The site considered here, on an enoyl-CoA hydratase from Negativicutes, poses a problem of mixed chemistry. Its loops and helices set basic side chains and an aspartate beside nonpolar residues and hydrogen-bonding groups. A binder, here a nanobody, must cover greasy surface while compensating the polar groups it strips of water. The structures and binding effects described below are all computed predictions, not measurements.

Target sequence: MSEDVVKYEKSDGVAILTLNRPKSLNSMSLELINGWLAKLHFAEHDPDVRVVVITGEGRGFCAGGDLPSLDNLKTTEERRNFVAQAGMVVKLISSMSKPVIAMVNGVAAGAGFNIAIACDLCYAAQGVKFIQSFANIGLAPDCGGYYFLAKTVGLAKAKELMFTARPLLADEAHSLGLVNGVFPPEELREKTMAVAKQIAGAAPLALAMMKKEINNYGASLDETLTYEAMAMAMLLGTEDFQEGIKAFSEKRAPVFKGK

Starting nanobody: EVQLVESGGGLVQPGGSLRLSCAASGFDLEYYDMSWVRQAPGKGLEWVSYINSDGSTINYADSVKGRFTISRDNSKNTLYLQMNSLRAEDTASYYCARIYFDPDFPDVWGQGTLVTVSS

Folding the sequences together gives this model.
Amino acid sequence: MSEDVVKYEKSDGVAILTLNRPKSLNSMSLELINGWLAKLHFAEHDPDVRVVVITGEGRGFCAGGDLPSLDNLKTTEERRNFVAQAGMVVKLISSMSKPVIAMVNGVAAGAGFNIAIACDLCYAAQGVKFIQSFANIGLAPDCGGYYFLAKTVGLAKAKELMFTARPLLADEAHSLGLVNGVFPPEELREKTMAVAKQIAGAAPLALAMMKKEINNYGASLDETLTYEAMAMAMLLGTEDFQEGIKAFSEKRAPVFKGK
Amino acid sequence: EVQLVESGGGLVQPGGSLRLSCAASGFDLEYYDMSWVRQAPGKGLEWVSYINSDGSTINYADSVKGRFTISRDNSKNTLYLQMNSLRAEDTASYYCARIYFDPDFPDVWGQGTLVTVSS
């Protein structure tokens, strides 16, 4: 074995995780799931990393569960554990303090679709297809599909995509709010990395608090105002706030340190 | 039932023209990329042409470039292949194929229509 199933590289505050089972369109074997979790945990705690970008090697982003791996599970407990482990990728992406960006370079199907839209931001190449493929093999969504898809596109569109399993073209996904931008394939990396670098320059404690609260879907106005007051009180006490004021006053770009 | 049914094959002289049709039923063609693939007698499958779901991307094998034109009419749920300047080496069974995930592995195939180019 010459390469990891999930590759890791970093530059300028950005970690890039590349799913690396291209012959299977980066389908999720247990090895890939565990490699993905390990690299996400590593990026979460890497002091040089402010933003995480996830992409796929080769022609696909992620085609969902690896069918040979699923067929090899023998007991109900093994099946539950496999699916729960895949779901931990979504839980980690959603709960980690750093922004996570999906760079969808090719087909995103099943769990791959659901993980892509669970990221904080999603950019796709022109012509990419998003597919809720579960029903085609007698399965139902995992990896947060019910949660993220319906919240974004509403119940009727979510049911259409899940029940028909029809391909959803990247431009339609963008028009539905699932994707933040669509670029020519040859420009996708440049455009996505530009956004990632911009975010990497922002105050990381402020971004962590923003992500935590906006992911608190369903909070009341009263709960939101209470969180805002407490979060702001904490941020007003940071060194980054003082750097922000000073840089503004001096007409220069701030240098945030996460303190 | 998901089906693709090709028609329009037949016997034609070299230099002649044929138009193949592929009628899709059981699904909406507009959501799928499509290909034409051919198989000469005693030979393997040879990819001929590809068209994406909205018709904005079209590709041809070098052997047919400039002579064949792929098109689709999503309102009629039909795929077409216009074949001009036909040659003896174009003799084959022609299949339309639906692409779902991977362009290299179509998931639905028609039964084929035979094109014979012969004096």
């Amino acid at each position: 074995m010459s390469e990891d199933v999930v590759k890791y590289e970093k530059s300028d505050g950005v970690a890039i995780l590349t799913l690396n089972r291209p012959k299977s369109l980066n389908s999720m074997s247990l090895e890939l799931i565990n490699g993905w979790l390990a690299k996400l945990h590593f990026a979460e705690h890497d002091p040089d990393v402010r933003v995480v970008v996830i992409t796929g090697e080769g022609r696909g982003f992620c085609a969902g569960g690896d069918l040979p791996s699923l067929d090899n599970l023998k007991t109900t407990e093994e099946r539950r554990n496999f699916v729960a482990q895949a779901g931990m990728v979504v839980k980690l992406i959603s709960s980690m303090s750093k922004p996570v960006i999906a760079m969808v370079n090719g087909v995103a199907a099943g769990a791959g679709f659901n993980i892509a839209i669970a990221c904080d931001l999603c950019y796709a190449a022109q012509g990419v297809k998003f597919i809720q493929s579960f029903a085609n093999i007698g399965l139902a969504p995992d990896c947060g599909g019910y949660y993220f898809l319906a919240k974004t596109v509403g119940l009727a569109k979510a049911k259409e995509l899940m029940f028909t399993a029809r391909p959803l073209l990247a431009d339609e996904a963008h028009s539905l709010g699932l994707v933040n931008g669509v670029f020519p394939p040859e420009e996708l990396r440049e455009k996505t990395m530009a956004v990632a670098k911009q975010i990497a320059g922002a105050a990381p404690l402020a971004l962590a608090m923003m992500k935590k609260e906006i992911n608190n879907y369903g909070a009341s106005l009263d709960e939101t105002l209470t969180y805002e007051a407490m979060a702001m009180a904490m941020l007003l006490g940071t060194e980054d706030f003082q750097e922000g004021i000073k840089a503004f006053s001096e007409k220069r770009a701030p240098v945030f340190k996460g303190k | 039932e998901v089906q693709l049914v090709e028609s329009g094959g037949g016997l034609v002289q070299p230099g002649g023209s044929l138009r193949l049709s592929c009628a899709a039923s059981g699904f909406d063609l507009e959501y799928y990329d499509m290909s034409w693939v051919r198989q000469a007698p005693g030979k393997g499958l040879e990819w001929v042409s590809y068209i994406n779901s909205d018709g904005s991307t079209i590709n041809y094998a070098d052997s047919v470039k400039g002579r064949f034109t792929i098109s689709r009419d999503n309102s009629k749920n039909t795929l077409y292949l216009q074949m001009n300047s036909l040659r003896a080496e174009d003799t084959a069974s022609y299949y339309c194929a639906r692409i779902y995930f991977d362009p290299d592995f179509p998931d639905v195939w028609g039964q084929g229509t035979l094109v014979t180019v012969s004096s």

Numbering is sequential along each chain, not by an antibody scheme. Each variant is built on and compared with the template, the best design so far.

## Variant 1: Asp33

With p.Asp33Phe in CDR1, the nanobody is predicted to bind far more weakly. Asp33 forms a salt bridge with target Lys129, which a neutral ring cannot maintain. No reliable binding arrangement emerges, so the lost charge pair is an inferred cause.

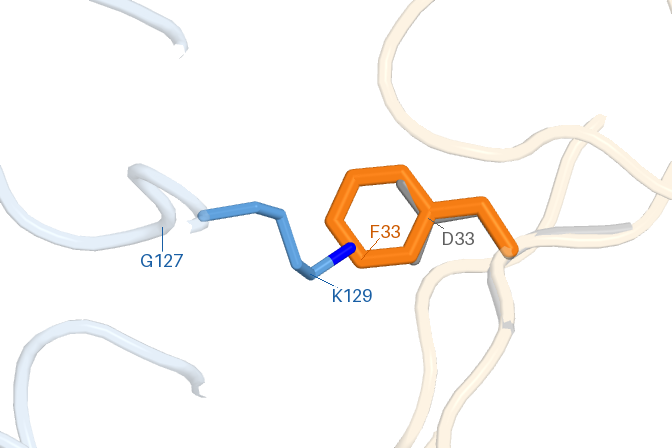
The p.Asp33Phe variant is overlaid on the template's pose, with the old side chain gray, the new one orange, and target Gly127 and Lys129 blue. Each close-up shows one of several predicted models, with close polar atoms joined by dashes; the text counts only contacts that most of the models share.

## Variant 2: Tyr32 and Asp104

Combining p.Tyr32Gln in CDR1 with p.Asp104Gln in CDR3 gives a variant predicted to bind much more weakly. In the template, Tyr32 rests against target Pro167 and Asp104 pairs with target Arg59. Glutamine supplies neither ring nor charge, but the variant's placement is uncertain and either loss could be responsible.

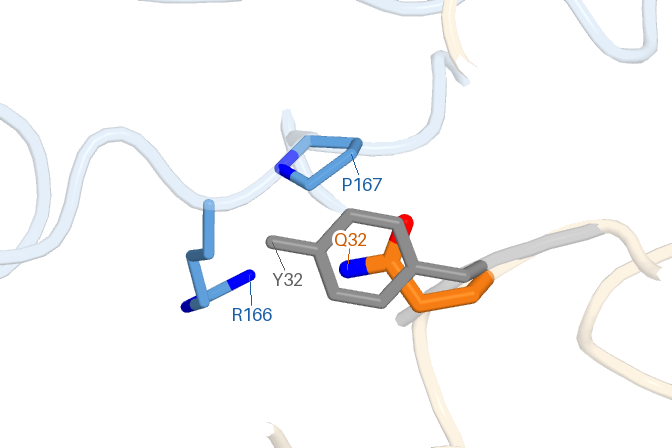
The p.Tyr32Gln mutation, superimposed on the template's pose, appears with target Arg166 and Pro167.

## Variant 3: Pro103 and Asp104

The variant carrying p.Pro103Arg and p.Asp104Glu in CDR3 is predicted to bind more tightly. Pro103 only grazes target Arg59, and Arg103 finds no lasting partner. Glu104 keeps the salt bridge to Arg59 and also packs against it, plausibly through its extra methylene. Elsewhere, binder Phe101 loses contact with target Val107, and binder Asp54 approaches the like-charged target Asp171. Neither mutation can be credited alone, and both enter the template.

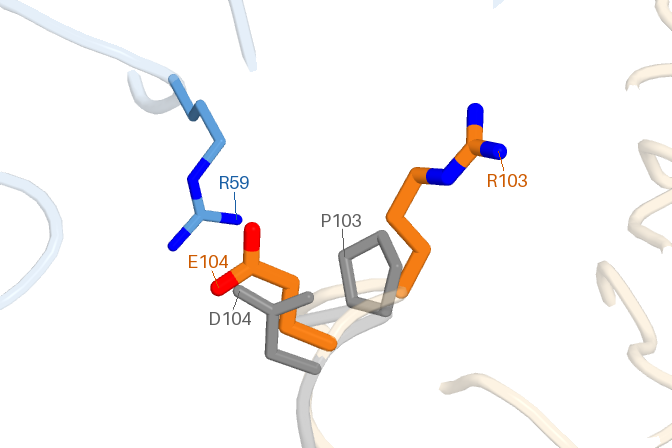
The p.Pro103Arg and p.Asp104Glu mutations are shown with target Arg59.

## Variant 4: Tyr32 and Asp54

When p.Tyr32Phe accompanies p.Asp54Asn in CDR2, the design is predicted to bind far more weakly. Both look mild: phenylalanine keeps the ring that meets target Pro167, while asparagine preserves the size of Asp54, which touches target Leu169, and removes its charge near target Asp171. Yet the complex cannot be modelled with confidence, and the template's contacts do not explain why.

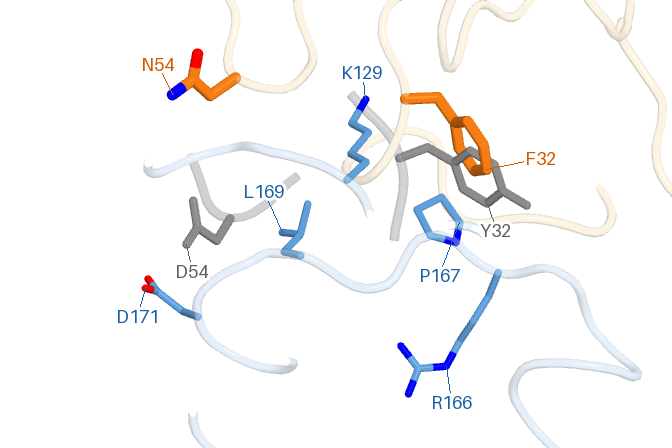
Target Lys129, Pro167, Leu169 and Asp171 are drawn with p.Tyr32Phe and p.Asp54Asn.

## Variant 5: Tyr32 and Ser53

A nanobody bearing p.Tyr32Asp and p.Ser53Arg is predicted to bind much more weakly. Aspartate removes the ring beside target Pro167. In CDR2, arginine puts bulk and positive charge where Ser53 skims target Lys129 and Leu169. Either could be unfavorable, but there is no dependable structure to distinguish them.

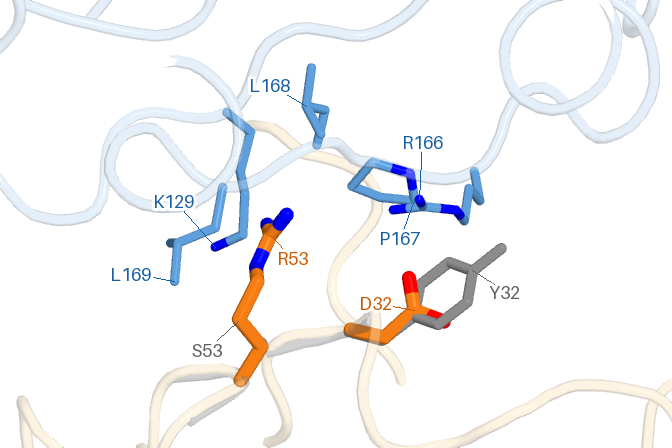
Laid onto the template's pose, p.Tyr32Asp and p.Ser53Arg appear with target Lys129, Pro167 and Leu169.

## Variant 6: Tyr100 and Asp102

The CDR3 mutations p.Tyr100Asp and p.Asp102Glu yield a design predicted to bind far more weakly. Tyr100 lies against target Ile131, Asn136 and Pro167, and hydrogen-bonds to Asn136 and the Ala165 backbone, while Asp102 pairs with target Arg59. Aspartate is probably too short and polar to replace tyrosine, though the new contacts are unresolved and the longer Glu102 may also contribute.

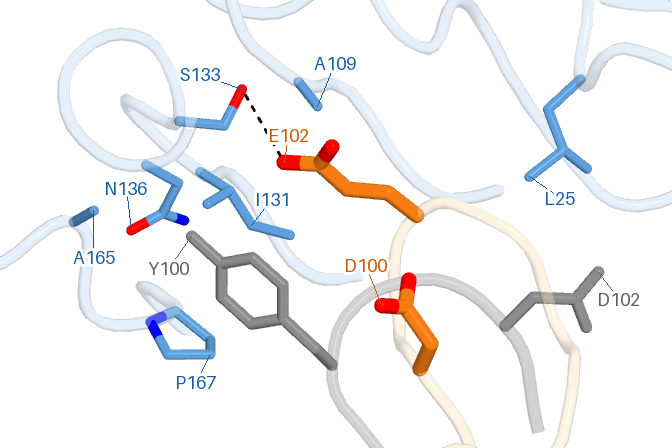
The p.Tyr100Asp and p.Asp102Glu mutations are shown with target Leu25, Ile131, Asn136, Ala165 and Pro167.

## Variant 7: Ser53

Given p.Ser53His alone, the nanobody is predicted to bind more weakly. Histidine packs against target Leu169, which serine only brushes, and binder Asp54 no longer sits close to target Asp171. Both changes look helpful, so the contacts leave this outcome unexplained.

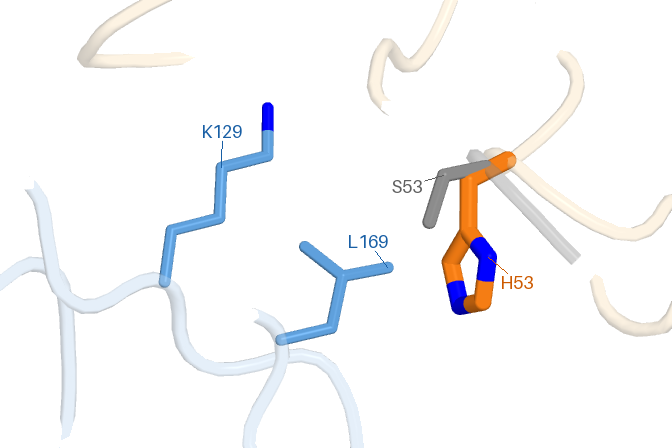
Target Lys129 and Leu169 are drawn with p.Ser53His.

## Variant 8: Asp102

The p.Asp102Ser variant is predicted to bind more weakly. Serine touches target Leu25 but gives up the salt bridge to target Arg59. A small packing contact apparently does not repay that loss, even with binder Glu104 still present.

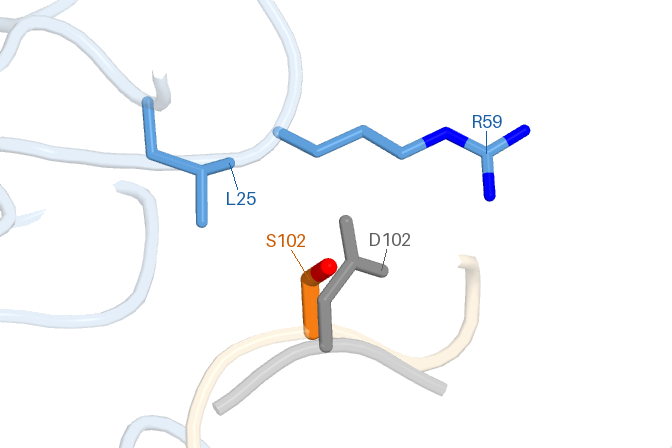
The p.Asp102Ser mutation appears with target Leu25 and Arg59.

## Variant 9: Tyr100 and Asp102

With p.Tyr100His and p.Asp102Tyr together, the design is predicted to bind much more weakly. Histidine, being shorter than tyrosine, may miss the hydrogen bonds to target Asn136 and Ala165, and Tyr102 has no charge to offer target Arg59. No trustworthy complex is obtained, and the two effects remain entangled.

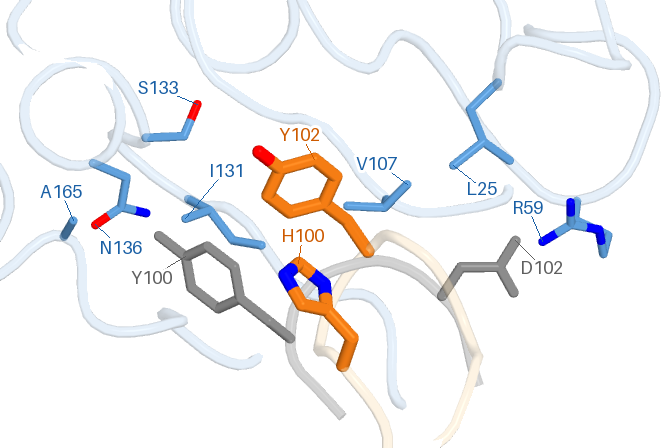
Target Leu25, Arg59, Ile131, Asn136 and Ala165 accompany p.Tyr100His and p.Asp102Tyr.

## Variant 10: Tyr100 and Phe101

Pairing p.Tyr100Val with p.Phe101Ser produces a variant predicted to bind far more weakly. Valine cannot make tyrosine's side-chain hydrogen bonds, and serine offers little to target Ala109, Ile131 and Ser133, which Phe101 covers. The variant has no well-defined position on the target, perhaps because CDR3 loses two adjacent rings at once.

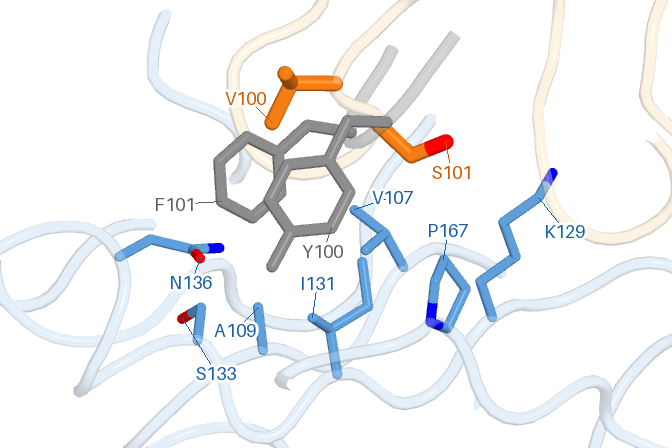
The p.Tyr100Val and p.Phe101Ser mutations are shown with target Ala109, Ile131, Ser133, Asn136 and Pro167.

## Variant 11: Tyr31 and Tyr32

Carrying p.Tyr31Ala and p.Tyr32Leu in CDR1, the nanobody is predicted to bind much more weakly. The two tyrosines lean on target Arg166 and Pro167, respectively. Aromatic faces generally suit both partners and aliphatic groups may substitute poorly, although the new contacts cannot be assigned reliably.

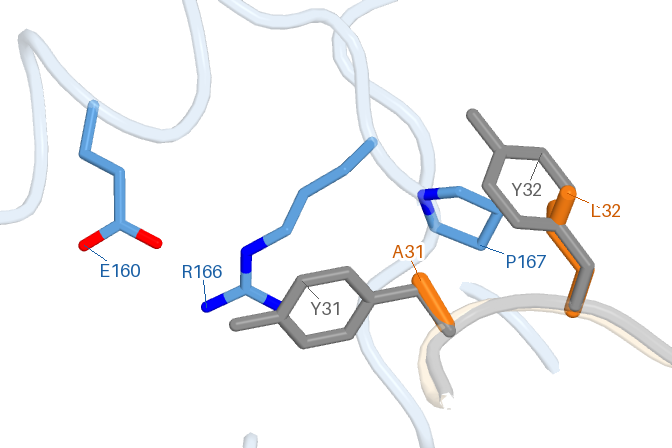
Overlaid on the template's pose, p.Tyr31Ala and p.Tyr32Leu appear with target Glu160, Arg166 and Pro167.

## Variant 12: Asp33

Introducing p.Asp33Leu gives a design predicted to bind far more weakly. Like phenylalanine, leucine cannot form the salt bridge to target Lys129 and leaves the docking uncertain. Two differently shaped nonpolar residues faring alike suggests that the carboxylate matters.

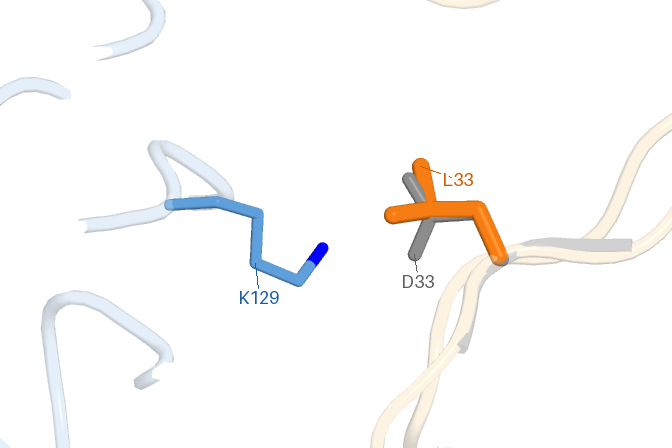
The p.Asp33Leu variant is superimposed on the template's pose beside target Lys129.

## Variant 13: Phe101

With p.Phe101Ile in CDR3, the nanobody is predicted to bind more tightly. Isoleucine keeps the contact with target Ala109 and trades target Ile131 and Ser133 for Val107. Its branched chain may fit this aliphatic patch better than a flat ring. Binder Ser53 also gains a hydrogen bond to target Lys129, so some benefit may be indirect. The mutation joins the template.

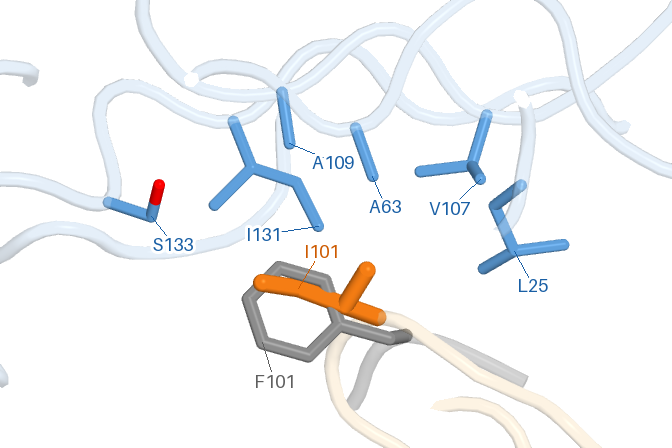
Target Val107, Ala109, Ile131 and Ser133 are drawn with p.Phe101Ile.

## Variant 14: Tyr31

The p.Tyr31Asp variant is predicted to bind far more weakly. Whereas tyrosine packs against target Arg166, aspartate makes only glancing contact with it and with target Lys129 and Pro167. Binder Asp54 also loses its packing against target Leu169. No salt bridge appears, suggesting that the ring's surface is worth more here than an opposite charge.

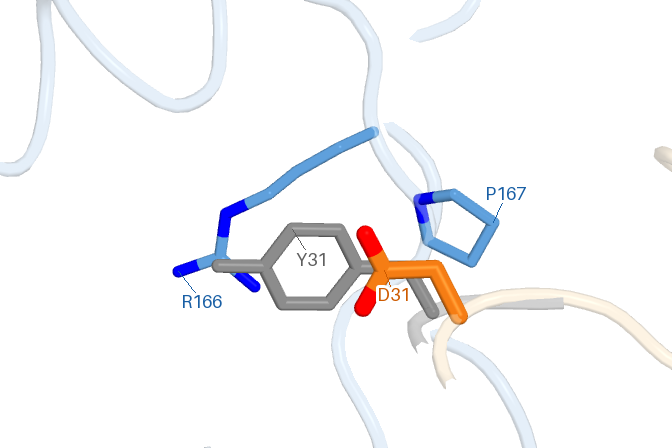
The p.Tyr31Asp mutation appears with target Arg166 and Pro167.

## The resulting design

The best design is variant 13, which carries p.Phe101Ile, p.Pro103Arg and p.Asp104Glu. It is predicted to bind far more tightly than the starting nanobody, with moderate confidence in the modelled interface.

Final sequence: EVQLVESGGGLVQPGGSLRLSCAASGFDLEYYDMSWVRQAPGKGLEWVSYINSDGSTINYADSVKGRFTISRDNSKNTLYLQMNSLRAEDTASYYCARIYIDREFPDVWGQGTLVTVSS

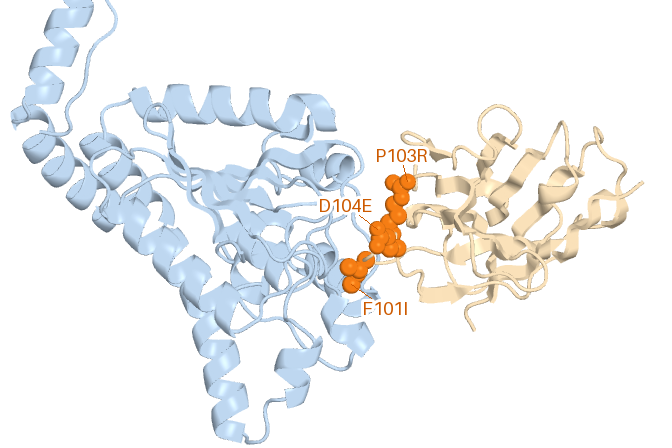
The whole final complex shows the target in pale blue and the binder in pale orange, with side chains that differ from the start as orange spheres.

## What the site asks of a binder

The predictions favor acidic partners for two of the target's basic residues: Asp33 for Lys129, and Asp102 and Glu104 for Arg59, with Glu104 tested only alongside Arg103. They favor a branched aliphatic residue at binder position 101 against target Val107 and Ala109, a ring at 31 against target Arg166, and a small serine at 53.

They also support keeping binder Tyr32 against target Pro167, and Tyr100 for its packing and its hydrogen bonds to target Asn136 and Ala165, although both are replaced only in double mutants. The changes to avoid are nonpolar residues at 33, loss of the charge at 102, added bulk at 53, and an acid at 31, however inviting the nearby arginine looks.